A nanobody against the adapter protein ClpS

The starting design was a 116-residue nanobody set against a mostly helical patch of ClpS, the bacterial adapter of the ATP-dependent Clp protease. All structures and binding outcomes here were predicted by computation, and none was measured in an assay.

Target sequence: MSTSSQNDLLLAPSAQKSDVAQPDLFEVVLHNDDYTTMDFVIEVICRFFYQTAEVAEKLMLKVHFEGSAVVGIFPRDIAETKARQVIAYAREKGHPLMCSIRPQ

Starting nanobody: QVQLVESGGGLVRTGGSLRLSCAASGSDLSRSMFKWYRQAPGLQREWIATILRSGSIQYASSVEGRFTGSRENEETVYLYLNNLEPEDTAVYYCEVVLLSTNESYWGQGTQVTVSS

The two are predicted to dock like this:
């Protein structure tokens, strides 16, 4: 994800908008199920969303008790890639863990 | 496979303090978290604290600031009950959750009674 163009920190927003699109942000969401172990959810959060063990434990508890949790926020392409990677990894390890994205 | 024993309950006056203990034994507890609950007569069991493997602790808003959890080691956690009020009268329970299996185990509880 690049920041806005290097030259445009000098430009104020105006009524005449430029062609530069601002990326829409998407939430990556993990969903609870009856089979995926809590350890695996923690591992996924650390591995794919680069959270500390402490933050990952808290997010895992939110998934388990609230049904789902936002584990990262990214531009669409990155969020889609993360969700696919999580699902593929979970299936490789024998877990039905579901991961989705949604607009912020 | 895992046994838990809560202890440290008793009768205490309003404004008093107690330390509850939860000791687990049996299976490998290296990958576990502990939770404290209480159940007053006629009410549903209320979650009050979670003690994570990392040592981080989450509290219910009803007890935050008055109750403090701690983890001594993989097998033993404490709950410090401070500035107790009659409304804190309950049986206090400990649960251990094994993160590798999602299995949980419960103790029999320890009675806390707060008198005016």
């Amino acid at each position: 994800m690049s920041t806005s163009s290097q030259n445009d920190l000098l430009l104020a927003p105006s009524a005449q908008k430029s062609d530069v699109a601002q990326p829409d942000l998407f939430e990556v969401v993990l969903h609870n199920d009856d089979y995926t172990t809590m350890d695996f959810v923690i591992e996924v959060i650390c591995r794919f969303f680069y959270q500390t063990a402490e933050v990952a434990e808290k997010l895992m508890l939110k998934v388990h008790f609230e049904g789902s949790a936002v584990v990262g926020i990214f531009p669409r392409d990155i969020a889609e890639t993360k969700a696919r990677q999580v699902i593929a990894y979970a299936r490789e390890k024998g877990h039905p863990l579901m991961c989705s994205i949604r607009p912020q | 496979q895992v046994q838990l024993v809560e202890s440290g309950g008793g009768l205490v006056r309003t404004g008093g303090s107690l330390r509850l203990s939860c000791a687990a034994s049996g299976s490998d507890l290296s990958r576990s978290m502990f939770k404290w609950y209480r159940q007053a007569p006629g009410l549903q069991r209320e979650w009050i604290a979670t003690i994570l493997r990392s040592g981080s602790i989450q509290y219910a808003s009803s007890v935050e600031g008055r109750f403090t959890g701690s983890r001594e080691n993989e097998e033993t956690v404490y709950l410090y009950l401070n500035n107790l009020e009659p409304e804190d009268t309950a049986v206090y329970y400990c649960e251990v959750v094994l993160l590798s299996t999602n299995e949980s185990y419960w103790g029999q509880g320890t009675q806390v009674t707060v008198s005016s």

Numbering runs sequentially along each chain, without an antibody scheme. In CDR3, L99 formed backbone hydrogen bonds with target M38 and D39, V97 leaned on target M38, and N102 bonded to the backbone of target T36 and M38. In CDR1, R31 made a salt bridge with target D39, M33 lay against target M38 and L61, and K35 met target F65. In CDR2, L52 rested on target E57 and L61, while S54 and S56 hydrogen-bonded to target E57 and E54, respectively. Each step was compared with the best design so far, called the reference, and every replacement was in the nanobody.

The first step, T50D, L52Y and L99V, ranked far lower than the start. It could not be placed reliably on the target. Aspartate brought charge near the hydrophobic target L61, and valine shortened the side chain beside target M38, but the individual effects cannot be separated.

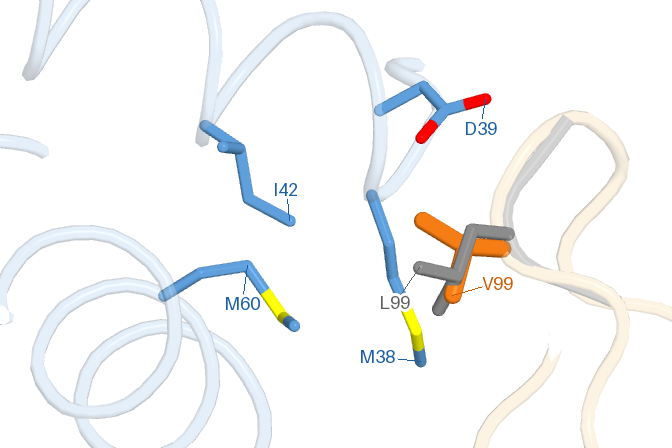
L99V overlaid on the reference pose near target M38 and D39, with the old side chain gray, the new one orange and target residues blue. Only one of the repeated predictions is pictured each time, with dashes for its possible hydrogen bonds; a bond that most other predictions lack is treated as absent in the text.

With R31E, R53N and S100D, predicted binding was much weaker, and no dependable pose emerged. Two positive charges left and two negative ones arrived near target D39 and E57. Repulsion is a plausible cause, especially where glutamate replaced the salt-bridging R31.

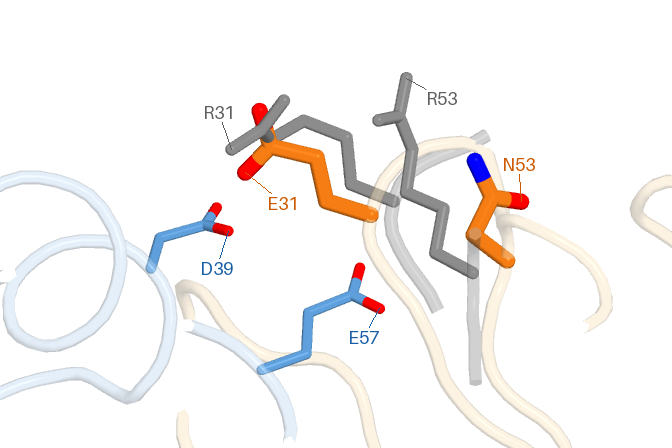
R31E and R53N overlaid on the reference pose, with target D39 and E57.

R53K with S56T scored far below the reference. Its position was uncertain, despite the conservative chemistry. R53 had only grazed target E57, whereas S56 bonded to target E54, so threonine's extra methyl may have disturbed a close fit.

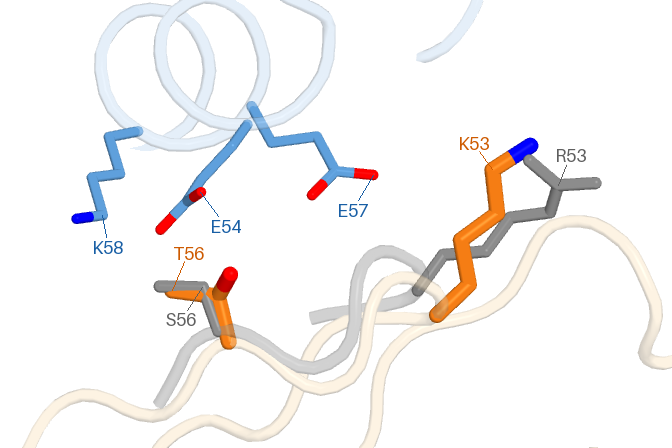
S56T and R53K overlaid on the reference pose, with target E54, E57 and K58.

L52F, S56D and Q58H were predicted to diminish binding sharply. No trustworthy complex resulted. Aspartate would have faced target E54 with a like charge where serine had offered a hydrogen bond, which may have obscured any effect of the two rings.

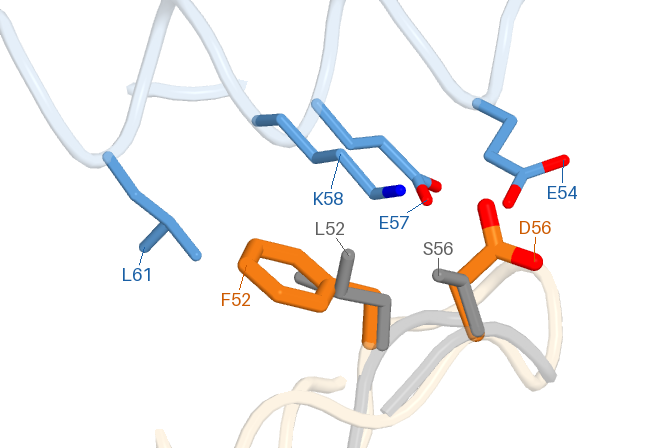
L52F and S56D overlaid on the reference pose, with target E54, E57 and L61.

The pair R53S and L99F ranked higher and became the reference. F99 kept the backbone bonds to target M38 and D39 and reached further, to target I42, E57 and M60, suggesting that the ring filled space leucine had left open. S53 hydrogen-bonded to target E57, which arginine had hardly reached. Nearby, L52 gained contact with target K58, while S54 lost a bond to target E57 and K35 eased off target F65. Either replacement could have contributed.

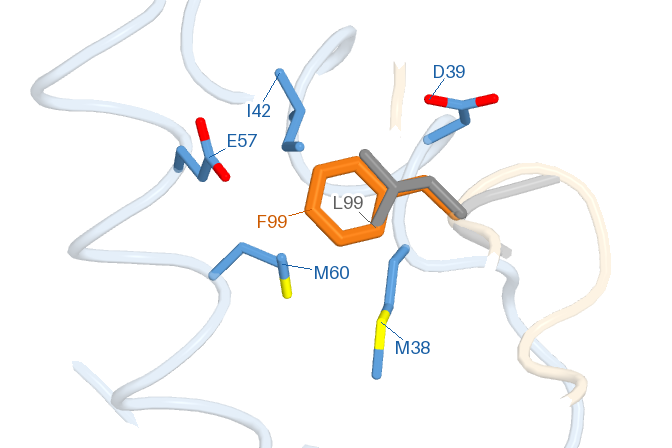
L99F among target M38, D39, I42, E57 and M60.

For L52F, S56V and N102S, the predicted effect was strongly negative. The binding mode was unresolved. Valine could not supply the hydroxyl that S56 offered target E54, and serine may have been too short to bond with the backbone of target T36 and M38 as N102 had.

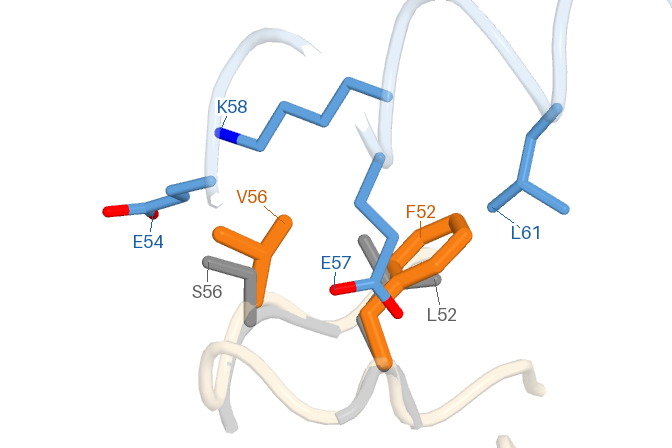
L52F and S56V overlaid on the reference pose, with target E54, E57 and L61.

Next came K35D, S54V and S100Y, which ranked much lower and gave no credible placement. K35 had been marginal at the interface, but reversing its charge could have unsettled the nanobody itself. Tyrosine might also have crowded the loop where S100 made a backbone hydrogen bond with target D39.

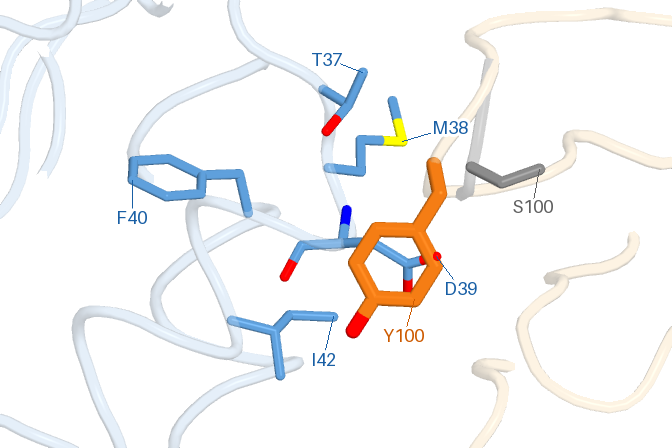
S100Y overlaid on the reference pose, with target T37, D39 and F40.

S53R, Q58H and F99L, which restored two starting residues, scored far below the reference. R53 formed a salt bridge with target E57 and H58 lay against target K58, yet these gains did not compensate. L99 retained its backbone bonds but no longer reached target I42, E57 or M60, suggesting that the ring's reach mattered.

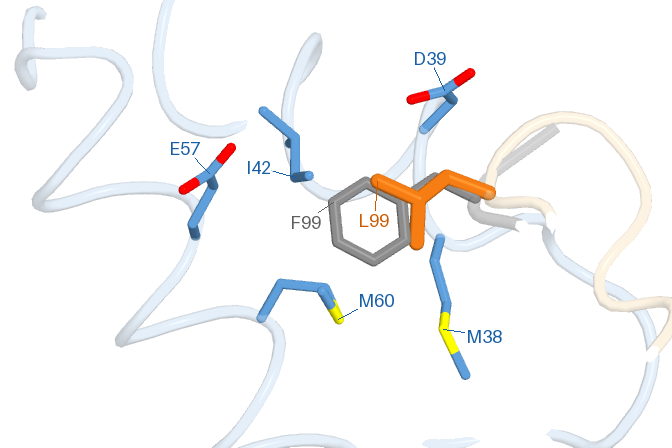
F99L among target M38, D39, I42, E57 and M60.

Predicted binding was far weaker with R31W, K35R and S56T, and the pose was in doubt. Tryptophan could not replace the charge pairing of R31 with target D39, and threonine again displaced the serine facing target E54.

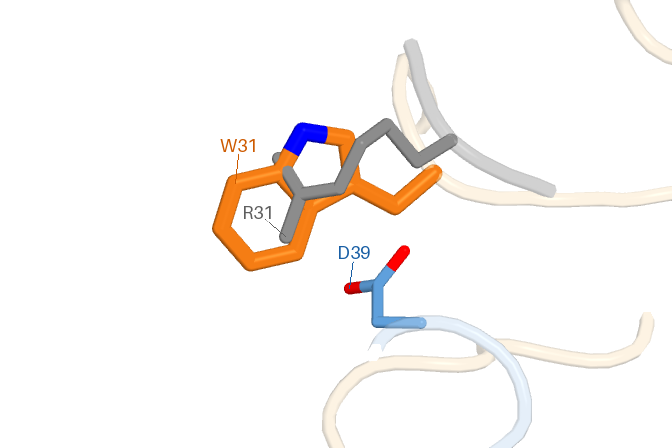
R31W overlaid on the reference pose, with target D39.

M33L, Q58D and S104A were predicted to boost binding and were carried forward together. L33 kept contact with target L61 but gave up target M38, against which N102 now settled. Neither D58 nor A104 touched the target consistently, so the contacts do not readily explain the gain.

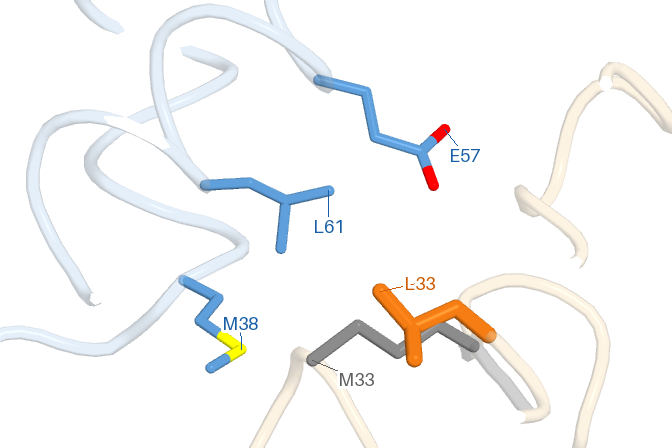
M33L beside target M38, E57 and L61.

V97A with N102Y ranked far lower, without a reliable pose. Both positions had enclosed target M38. Alanine offered less hydrophobic surface, and tyrosine exchanged a compact amide, well suited to bonding with backbone, for a bulky ring.

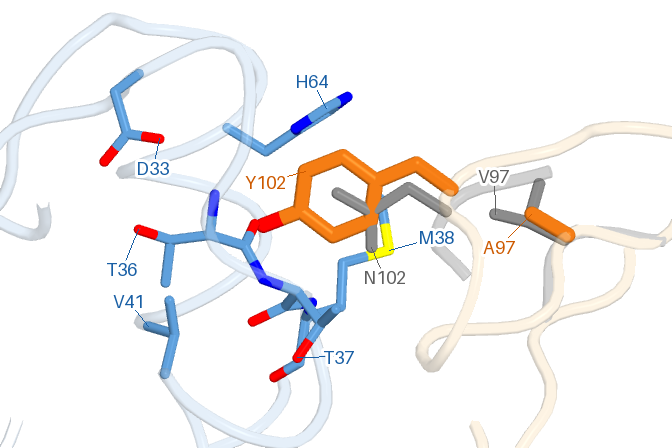
N102Y and V97A overlaid on the reference pose, with target T36, T37 and M38.

The predicted effect of R31I, L33G and F99I was heavily negative. The variant could not be positioned with any certainty. It had shed the charge facing target D39, the side chain against target L61 and the ring reaching target I42 and M60, and any of these losses might have sufficed.

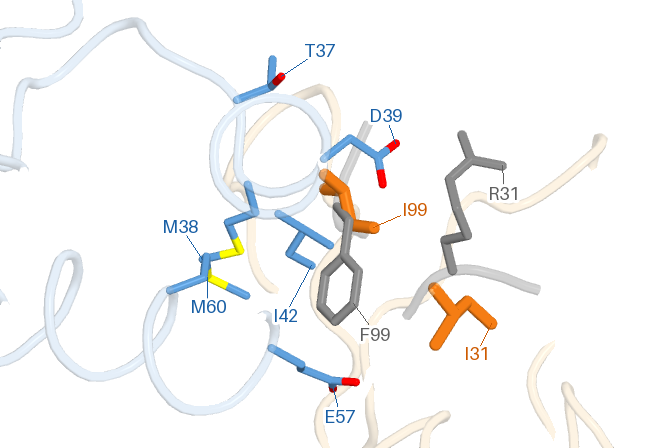
F99I and R31I overlaid on the reference pose, with target D39, I42 and M60.

L52F, S54V and F99Y scored above the reference and replaced it. Y99 preserved the phenylalanine's contacts and added a hydrogen bond to target E57, a natural partner for its hydroxyl. F52 spanned target E57, K58 and L61, while V54 lay against target E54 and E57 and made a backbone hydrogen bond with the latter. Nanobody D58 now formed a salt bridge with target K58, although S56 and S100 lost their bonds to target E54 and D39, respectively. The gain belongs to the trio, but it suggests that L52F and S54V had earlier suffered from their companion replacements or background.

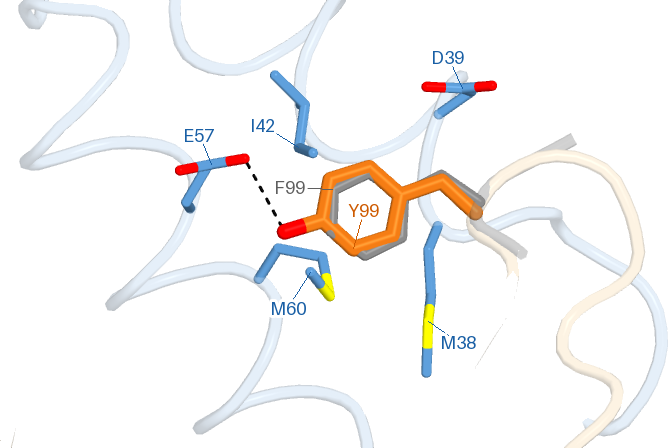
F99Y among target M38, D39, I42, E57 and M60.

With F52L, Y99W and S100Y, predicted binding was much weaker and the placement unreliable. Leucine offered less surface to target L61, and tryptophan may have been too large for the space tyrosine filled. S100Y, seen in an earlier steep drop, was also suspect.

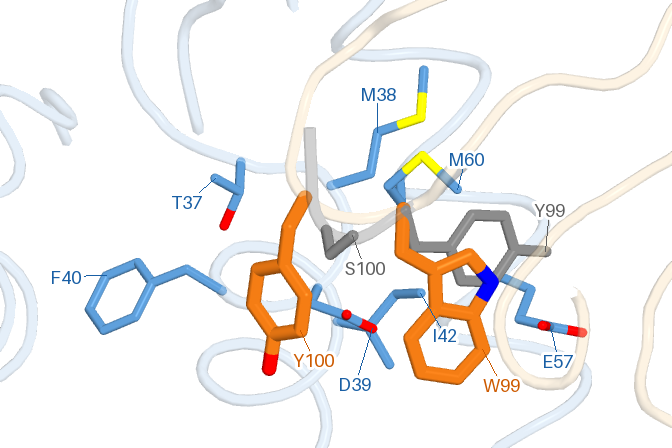
Y99W and S100Y overlaid on the reference pose, with target D39, I42 and M60.

V54I and S100D ranked about level with the reference, which was retained. I54 reached target A53 but lost the backbone bond to target E57, perhaps an even trade. D100, like serine, only brushed target T37 and D39. Its tolerance here points toward R31E or R53N as the trouble in the second step.

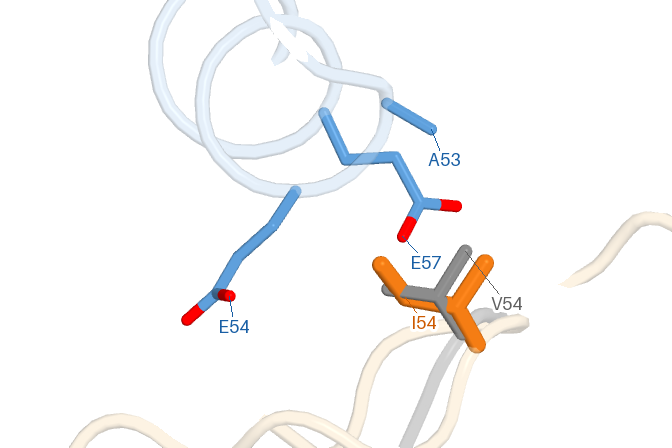
V54I beside target A53, E54 and E57.

L33Y, S56G and Y99F were predicted to diminish binding greatly. Y33 touched target M38 as well as L61, but G56 nearly lost target E54, F99 lacked the hydroxyl bond to target E57, and V54 slipped off that same glutamate. Phenylalanine had served well before, so the large drop probably involved the other replacements too.

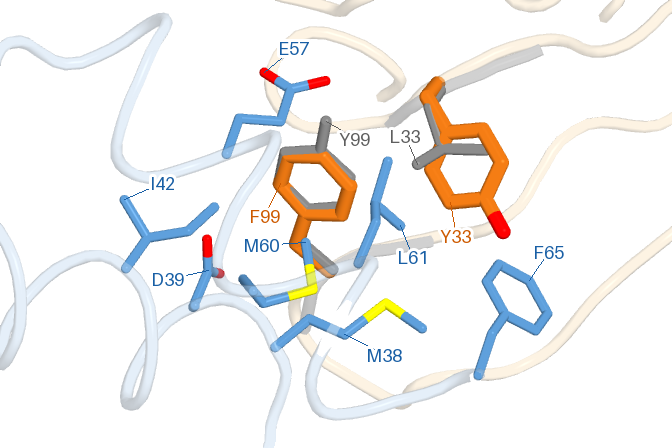
Y99F and L33Y with target M38, E57, M60 and L61.

The best design overall came from the thirteenth step and carried M33L, L52F, R53S, S54V, Q58D, L99Y and S104A. It ranked far higher than the start, with a confidently predicted interface.

Final nanobody: QVQLVESGGGLVRTGGSLRLSCAASGSDLSRSLFKWYRQAPGLQREWIATIFSVGSIDYASSVEGRFTGSRENEETVYLYLNNLEPEDTAVYYCEVVLYSTNEAYWGQGTQVTVSS

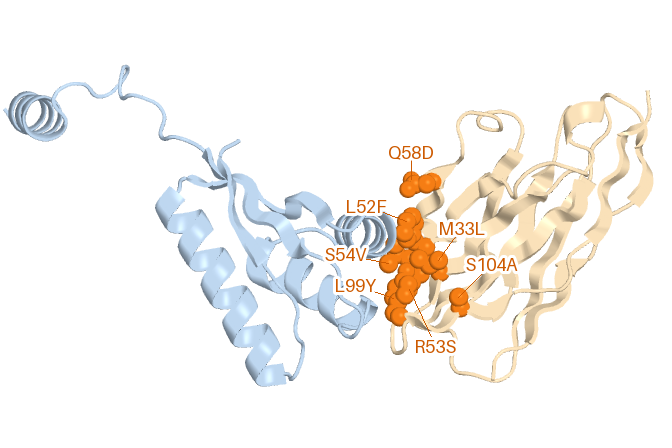
The whole final complex, with the target pale blue, the nanobody pale orange and side chains that differ from the start as orange spheres.

For this target, the predictions favor tyrosine or phenylalanine at nanobody position 99, anchored by backbone bonds to target M38 and D39 and reaching target I42 and M60, with tyrosine also bonding to target E57. They favor hydrophobic cover for target M38 and L61 from V97, L33 and F52, a small S53 and an aliphatic residue at 54 beside target E57, and D58 opposite target K58.

They also favor keeping R31 for target D39, S56 beside target E54 and N102 against the target loop at T36. Every variant altering one of these ranked far lower, though none altered it alone. With the same caution, they argue against aliphatic residues or tryptophan at 99, glycine or tyrosine at 33, tyrosine at 100, and acids at 31 or 56, where the target presents its own negative charges.